The target is a pectinesterase from the fabid plants, possibly a single domain of it: MMIGDGMNATVISGNRSFVDGWTTFHTATFAVSGRGFIARDITFENTAGPEKHQAVALRSDSDLSVFFRCGILGYQDTLYTHTMRQFYRECRISGTVDFIFGDGSVVFQNCQILAKEGSARIRRKSVTLRVAEGQSSLGSYV

The starting design is a 73-residue minibinder: LPESDGGYELRLRRKVSRNAKKGEAGYSSEELNRASSQARSKLPPDEDYDFKFPIEFDPKNKKAYLLVFAKKQ

Modelled complex:
Amino acid sequence: MMIGDGMNATVISGNRSFVDGWTTFHTATFAVSGRGFIARDITFENTAGPEKHQAVALRSDSDLSVFFRCGILGYQDTLYTHTMRQFYRECRISGTVDFIFGDGSVVFQNCQILAKEGSARIRRKSVTLRVAEGQSSLGSYV
Amino acid sequence: LPESDGGYELRLRRKVSRNAKKGEAGYSSEELNRASSQARSKLPPDEDYDFKFPIEFDPKNKKAYLLVFAKKQ
């Protein structure tokens, strides 16, 4: 379990980017794997600007992971919900191009989503959520 | 803004909050869930769709919009 002193007080910061020679997967400021990771009252950020392209702030491969009152801040590819079941509650998530992406089964509850203007070619910012027709599932709240 | 993009079709366009000072558009995950559900309710119930939720910025009029695109799988 990882506990900060508050979203605005404890910040884990990095600046790896695709332009600087990293693969998207390895740009993550913080990456977590294993089962049942919990973080609260902390911010994960990638400060690489939009001109640096893919620059992940947080990547989760942790099944049943929970992020409570966390900031997740970056530009392109900010939150990489790569795989497994993940839960985000009362988080502040900010970015530009594809700033939430990945194949995880993810629930967002009471989150603030902040889309920033980027380069002139950023006319669409997408959050991909899978919505099963006519059903509610534990991993697919929308 | 394109009405269609790589097999995705625009299903919903909803105004969201714009913070001109910070150059950003803000919305809640609940607003996103409502938009997704509204767009889904207009589609054939027995067909599967992928969704994208881009933000359209209109800096000239200081407005921003949450878009819902759907593509049949």

The site centres on the target stretch from Phe108 to Glu117. The binder's third strand pairs with it, backbone to backbone, through Gly23, Ala25 and Tyr27. Ser29, Glu30 and Leu32 in the binder's helix meet one end of the site, and Arg18, Ile55 and Phe57 lie toward the other. Below, residues numbered above 73 always belong to the target and the rest to the binder.

Every structure and binding effect here is computed, and none is measured. Each mutant is built from and compared with the working design, the best one so far.

How does predicted affinity change with Y27I+P45S?

Prediction: It holds about steady. Ile27 keeps the backbone hydrogen bond to target Ile113 but loses the tyrosine's packing, while loop position 45 has no stable contact either way. The pose shifts, bringing Phe53 to target Leu129 and Val131 and Ile55 to Val127, which may compensate. Neither mutation is kept.

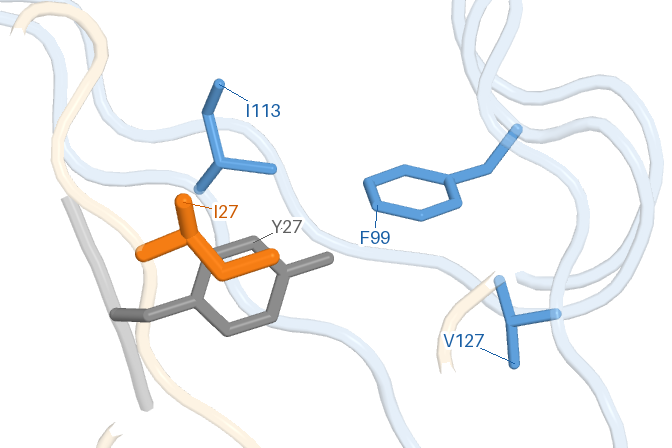
Y27I near target Phe99, Ile113 and Val127, with the old side chain gray, the new one orange and target residues blue. In every panel, a dashed line is a polar contact in that particular model; a bond that most other predictions lack is treated as absent in the text.

If I introduce I55E, does binding go down?

Prediction: Yes, it drops sharply, and the model finds no reliable pose. Ile55, in the binder's fourth strand, rests on target Ala115. That small nonpolar side chain offers nothing to offset a charge, so glutamate is probably costly to bury there.

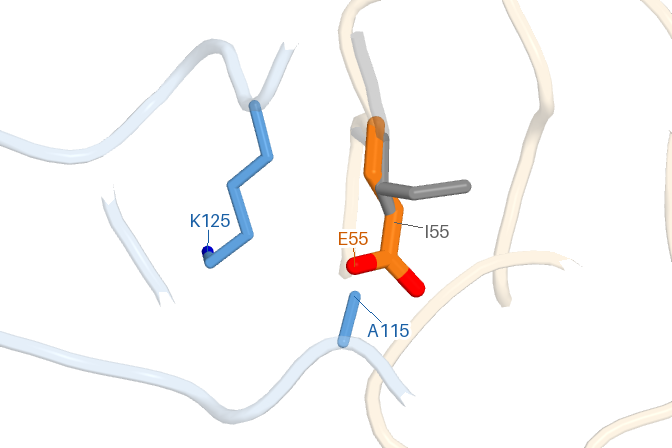
I55E overlaid on the earlier pose, with target Ala115 and Lys125.

Does P59A affect how the binder binds the target?

Prediction: It doesn't appear to. Neither proline nor alanine makes a lasting contact from this loop. Elsewhere, Arg18 loses its salt bridge to target Glu117, and Lys22 leaves the like-charged target Arg92. The working design is unchanged.

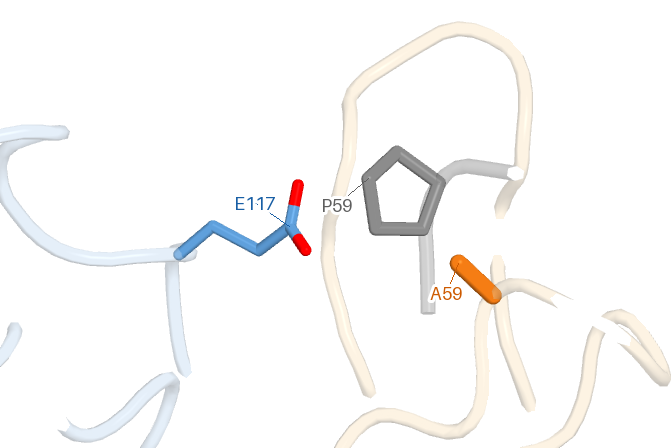
P59A with target Glu117.

Does F51Y cost us anything in binding?

Prediction: Yes, a great deal, and the binder can no longer be placed with confidence. Phe51, in the fourth strand, only grazes target Val127. So faint a contact doesn't explain why one added hydroxyl matters this much.

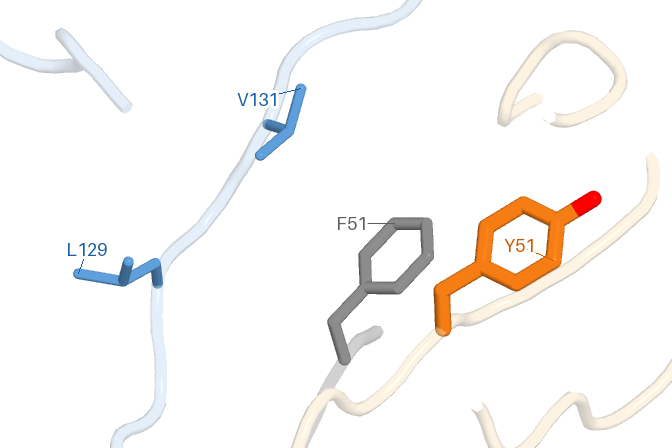
F51Y overlaid on the earlier pose, with target Leu129 and Val131.

What happens to predicted affinity with A25F+P54D?

Prediction: It falls. Phe25 keeps the backbone bond to target Ala115 and adds packing on Glu117. Asp54 brushes target Arg124, Lys125 and Ser126, where the fourth-strand proline had no stable contact. The pose shifts, but the contacts don't account for the loss or assign it to either mutation.

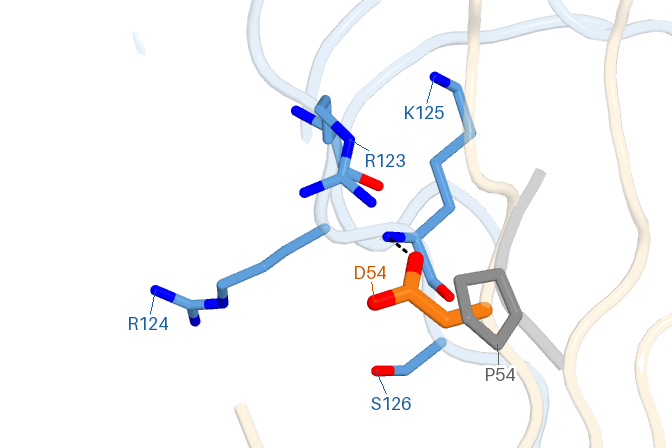
P54D beside target Arg123, Arg124, Lys125 and Ser126.

If I introduce Y27D+F53Y, does binding go down?

Prediction: Yes, steeply, with no dependable pose left. Tyr27 packs on target Ile113, a greasy neighbor that should suit aspartate far less than the isoleucine tried earlier. Phe53 has no consistent contact in the working design, but its added hydroxyl could also contribute.

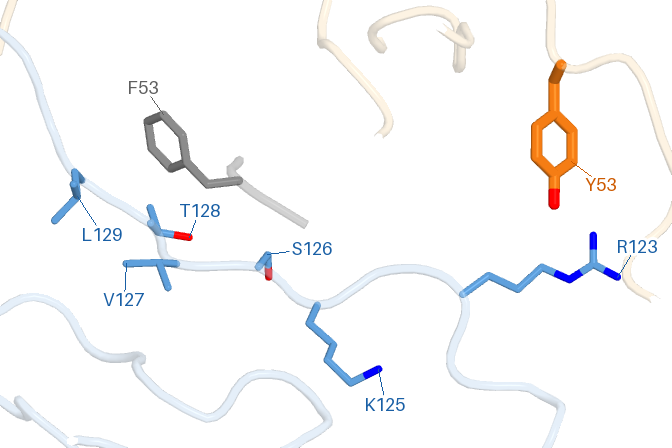
F53Y overlaid on the earlier pose, with target Arg123 and Lys125 through Leu129.

Does F57K affect how the binder binds?

Prediction: It seems to: binding weakens greatly and the pose becomes uncertain. Phe57, in the fourth strand, lies against target Lys116 and Glu117. Lysine could in principle pair with the glutamate, but the site apparently prefers a broad ring against the carbon portions of these side chains.

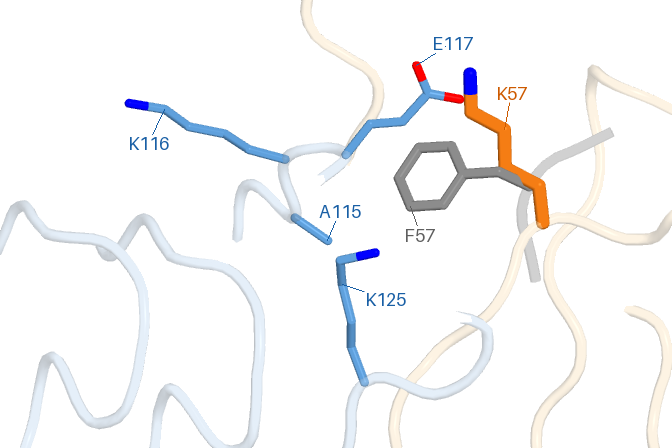
F57K overlaid on the earlier pose, with target Ala115, Lys116, Glu117 and Lys125.

Does L32S cost us anything?

Prediction: Yes, much binding is lost, along with any trustworthy pose. Leu32 reaches from the helix to target Ile113 and Leu129. Serine is short and polar, and probably leaves that hydrophobic patch uncovered.

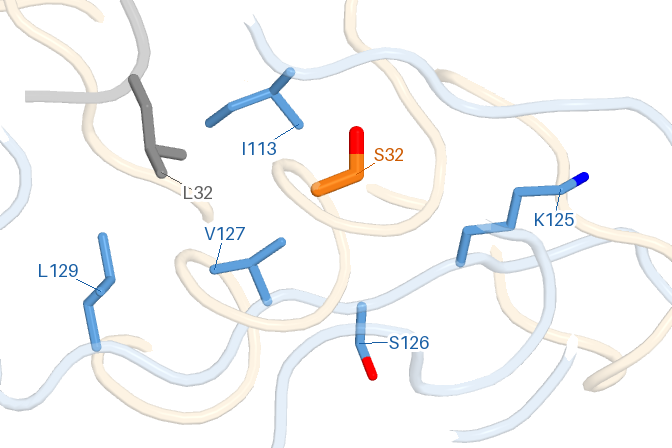
L32S overlaid on the earlier pose, with target Ile113, Val127 and Leu129.

How does predicted affinity respond to R40T?

Prediction: It falls. Neither residue holds a target contact at this helix position, so the contacts give no explanation. Threonine's branched side chain is less favorable in helices than arginine's, which might play a part.

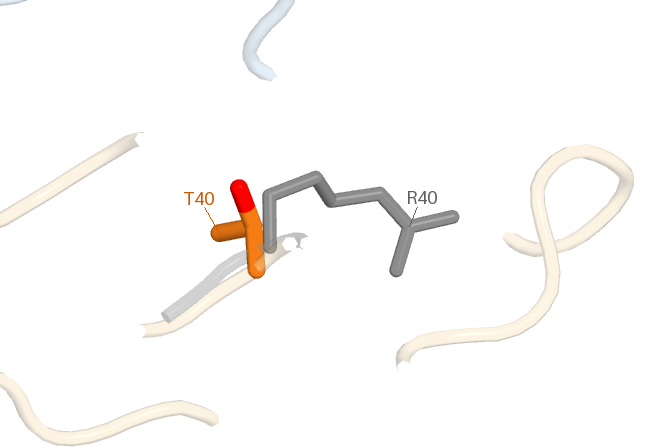
R40T with the old binder overlaid on the new pose and no target residue close enough to draw.

If I introduce L1Y+F57L, does binding go down?

Prediction: Yes, a long way, and no convincing pose emerges. Leu1, at the binder's tip, has no stable contact, so suspicion falls on losing the Phe57 ring from target Lys116 and Glu117. Taken with F57K, this suggests that hydrophobicity alone is not enough there, though F57L is not tested by itself.

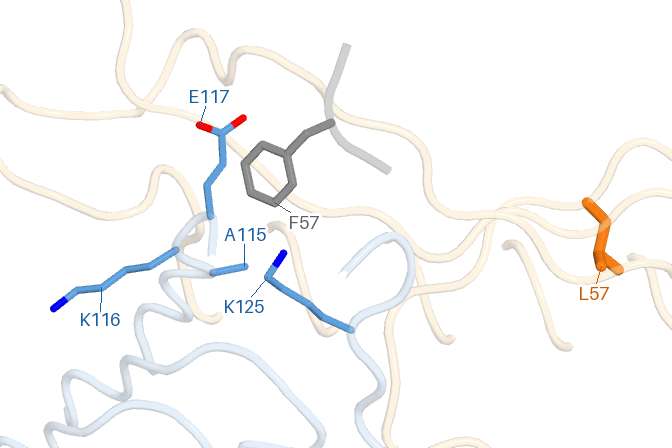
F57L overlaid on the earlier pose, with target Ala115, Lys116, Glu117 and Lys125.

Does R18Y affect how the binder binds?

Prediction: It seems to: binding improves. Arg18, in the second strand, gives up its salt bridge to target Glu117, and tyrosine makes no steady contact in its place. Lys22 moves away from target Arg92, but that also happens in mutants that gain nothing, so the contacts leave the improvement unexplained. This mutant becomes the working design.

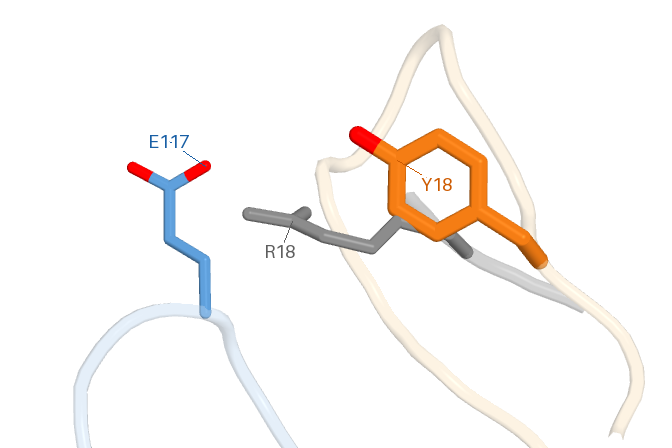
R18Y with target Glu117.

Does A25F+S29W cost us anything?

Prediction: Yes, heavily, and the pose is no longer reliable. Ala25 pairs with target Ala115. Ser29 nestles against target Phe108 and Cys111 and hydrogen-bonds to the backbone of Asn110 and Cys111, a close fit that tryptophan would probably disrupt. A25F also appears in an earlier weakened mutant and may share the blame.

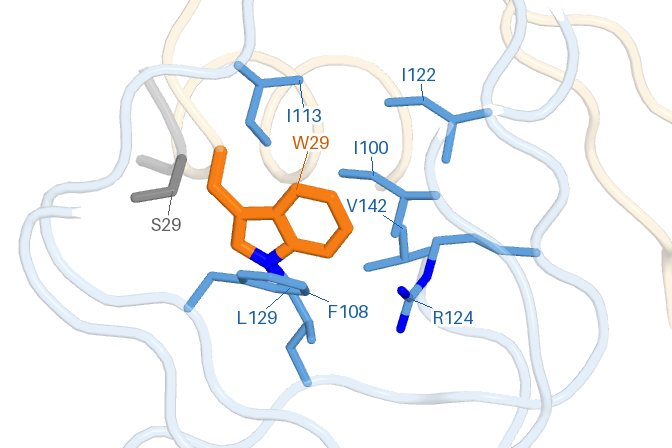
S29W among target Phe108, Ile113, Ile122 and Arg124.

What does Y27I+L32Y do to predicted affinity?

Prediction: It rises. Ile27 keeps both the backbone bond and the packing on target Ile113. Where Leu32 touches only Ile113 in the working design, Tyr32 spans target Phe108, Ile113 and Ile122. The pose shifts: Asn33 hydrogen-bonds to the Phe108 backbone, Arg40 bonds to target Ser126, and Asp48 packs on Val127, while Phe53 leaves Leu129.

Fuller coverage of the hydrophobic patch is a plausible reason and fits the result with L32S, but neither mutation is isolated. Both are carried into the working design.

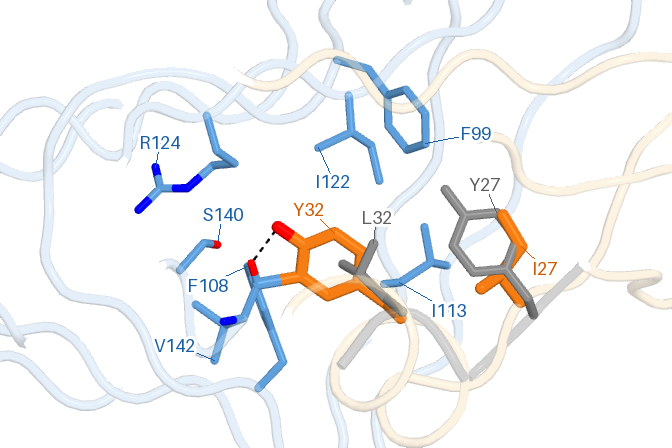
Y27I+L32Y with target Phe108, Ile113 and Ile122 among the surrounding residues.

If I introduce G26L+P59K, does binding go down?

Prediction: No, it stays about level. Leu26 packs on target Gln112 and Leu114, whereas glycine only skims the strand. Lys59 keeps the packing on target Glu117 that proline now makes and adds a salt bridge. Glu3 also pairs with target Arg121, and Lys52 packs on Arg123. These extra contacts bring no clear predicted gain, and the mutations are not kept.

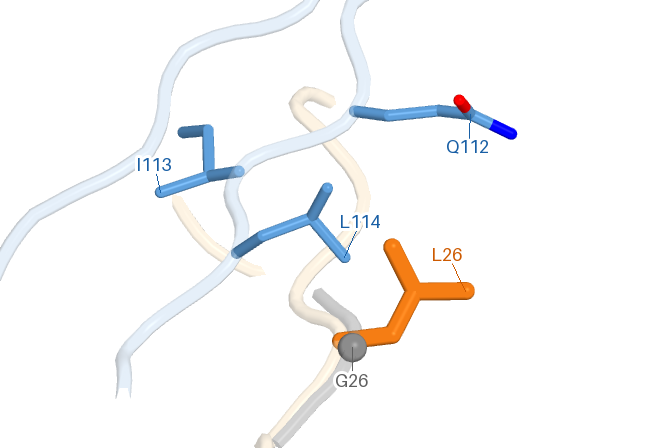
G26L beside target Gln112, Ile113 and Leu114.

Does D48N+F53M affect how the binder binds?

Prediction: It seems to: binding weakens greatly. In the working design, loop residue Asp48 hydrogen-bonds to both the backbone and side chain of target Thr128. Asparagine loses these bonds, though it still packs on Val127. Met53 retains the backbone bond and packing with target Ile122 but loses the ring's contact with Arg124. Either loss, or both, could be responsible.

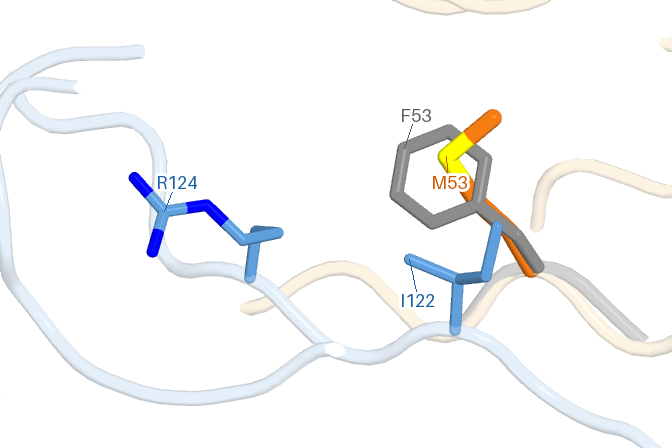
F53M with target Ile122 and Arg124.

Does F51W cost us anything?

Prediction: Yes, the loss is large and the binder has no clear pose. Phe51 now pairs its backbone with target Arg124 and packs on Ser126. Tyrosine also fares badly here in the earlier design, suggesting little tolerance for a larger or more polar ring.

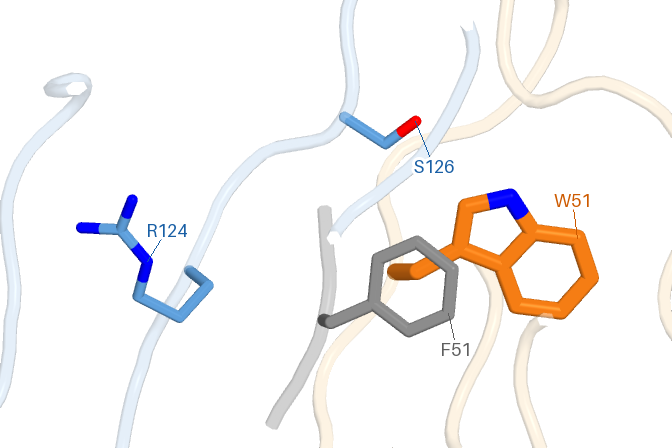
F51W overlaid on the earlier pose, with target Arg124 and Ser126.

How does predicted affinity change with S29V+D50Q?

Prediction: It falls sharply, leaving no credible pose. Valine lacks the hydroxyl that Ser29 can offer the backbone at target Asn110 and Cys111, and like tryptophan it adds bulk. Asp50 only lightly touches target Arg123, Arg124 and Lys125, but glutamine removes a negative charge beside that basic run. The two effects cannot be separated.

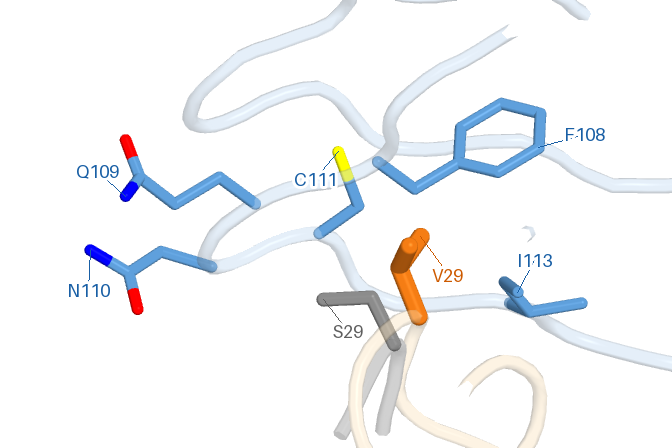
S29V overlaid on the earlier pose, with target Phe108 through Cys111 and Ile113.

The best design overall carries R18Y+Y27I+L32Y and is predicted to bind far better than the start: LPESDGGYELRLRRKVSYNAKKGEAGISSEEYNRASSQARSKLPPDEDYDFKFPIEFDPKNKKAYLLVFAKKQ

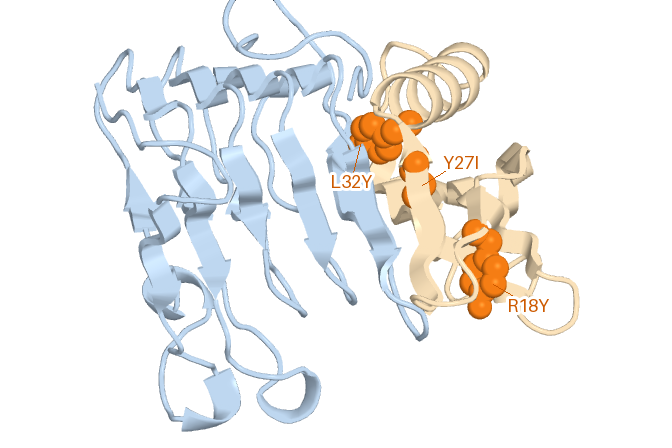
The final complex, with the target pale blue, the binder pale orange and the side chains that differ from the start as orange spheres.

The predictions favor a binder that pairs its backbone with two target strands. In the confidently modelled final interface, Gly23, Ala25 and Ile27 bond to target Glu117, Ala115 and Ile113, while Tyr49, Phe51, Phe53 and Ile55 bond to Ser126, Arg124, Ile122 and Ala120.

Among side chains, they favor a large hydrophobic or aromatic residue at 32 over target Phe108, Ile113 and Ile122, a nonpolar one at 27 and 55, and phenylalanine at 51 and 57. Tyrosine is favored over arginine at 18, where it hydrogen-bonds to Glu117 in the final model, and Arg40 is worth keeping. On the weaker evidence of paired mutations, they also favor a small hydrogen-bonding serine at 29, aspartate at 48 and phenylalanine at 53.

They argue against charged or small polar residues on the hydrophobic contacts, bigger rings at 51 and, probably, bulk at 29. Added contacts at 26 and 59 offer no clear predicted benefit.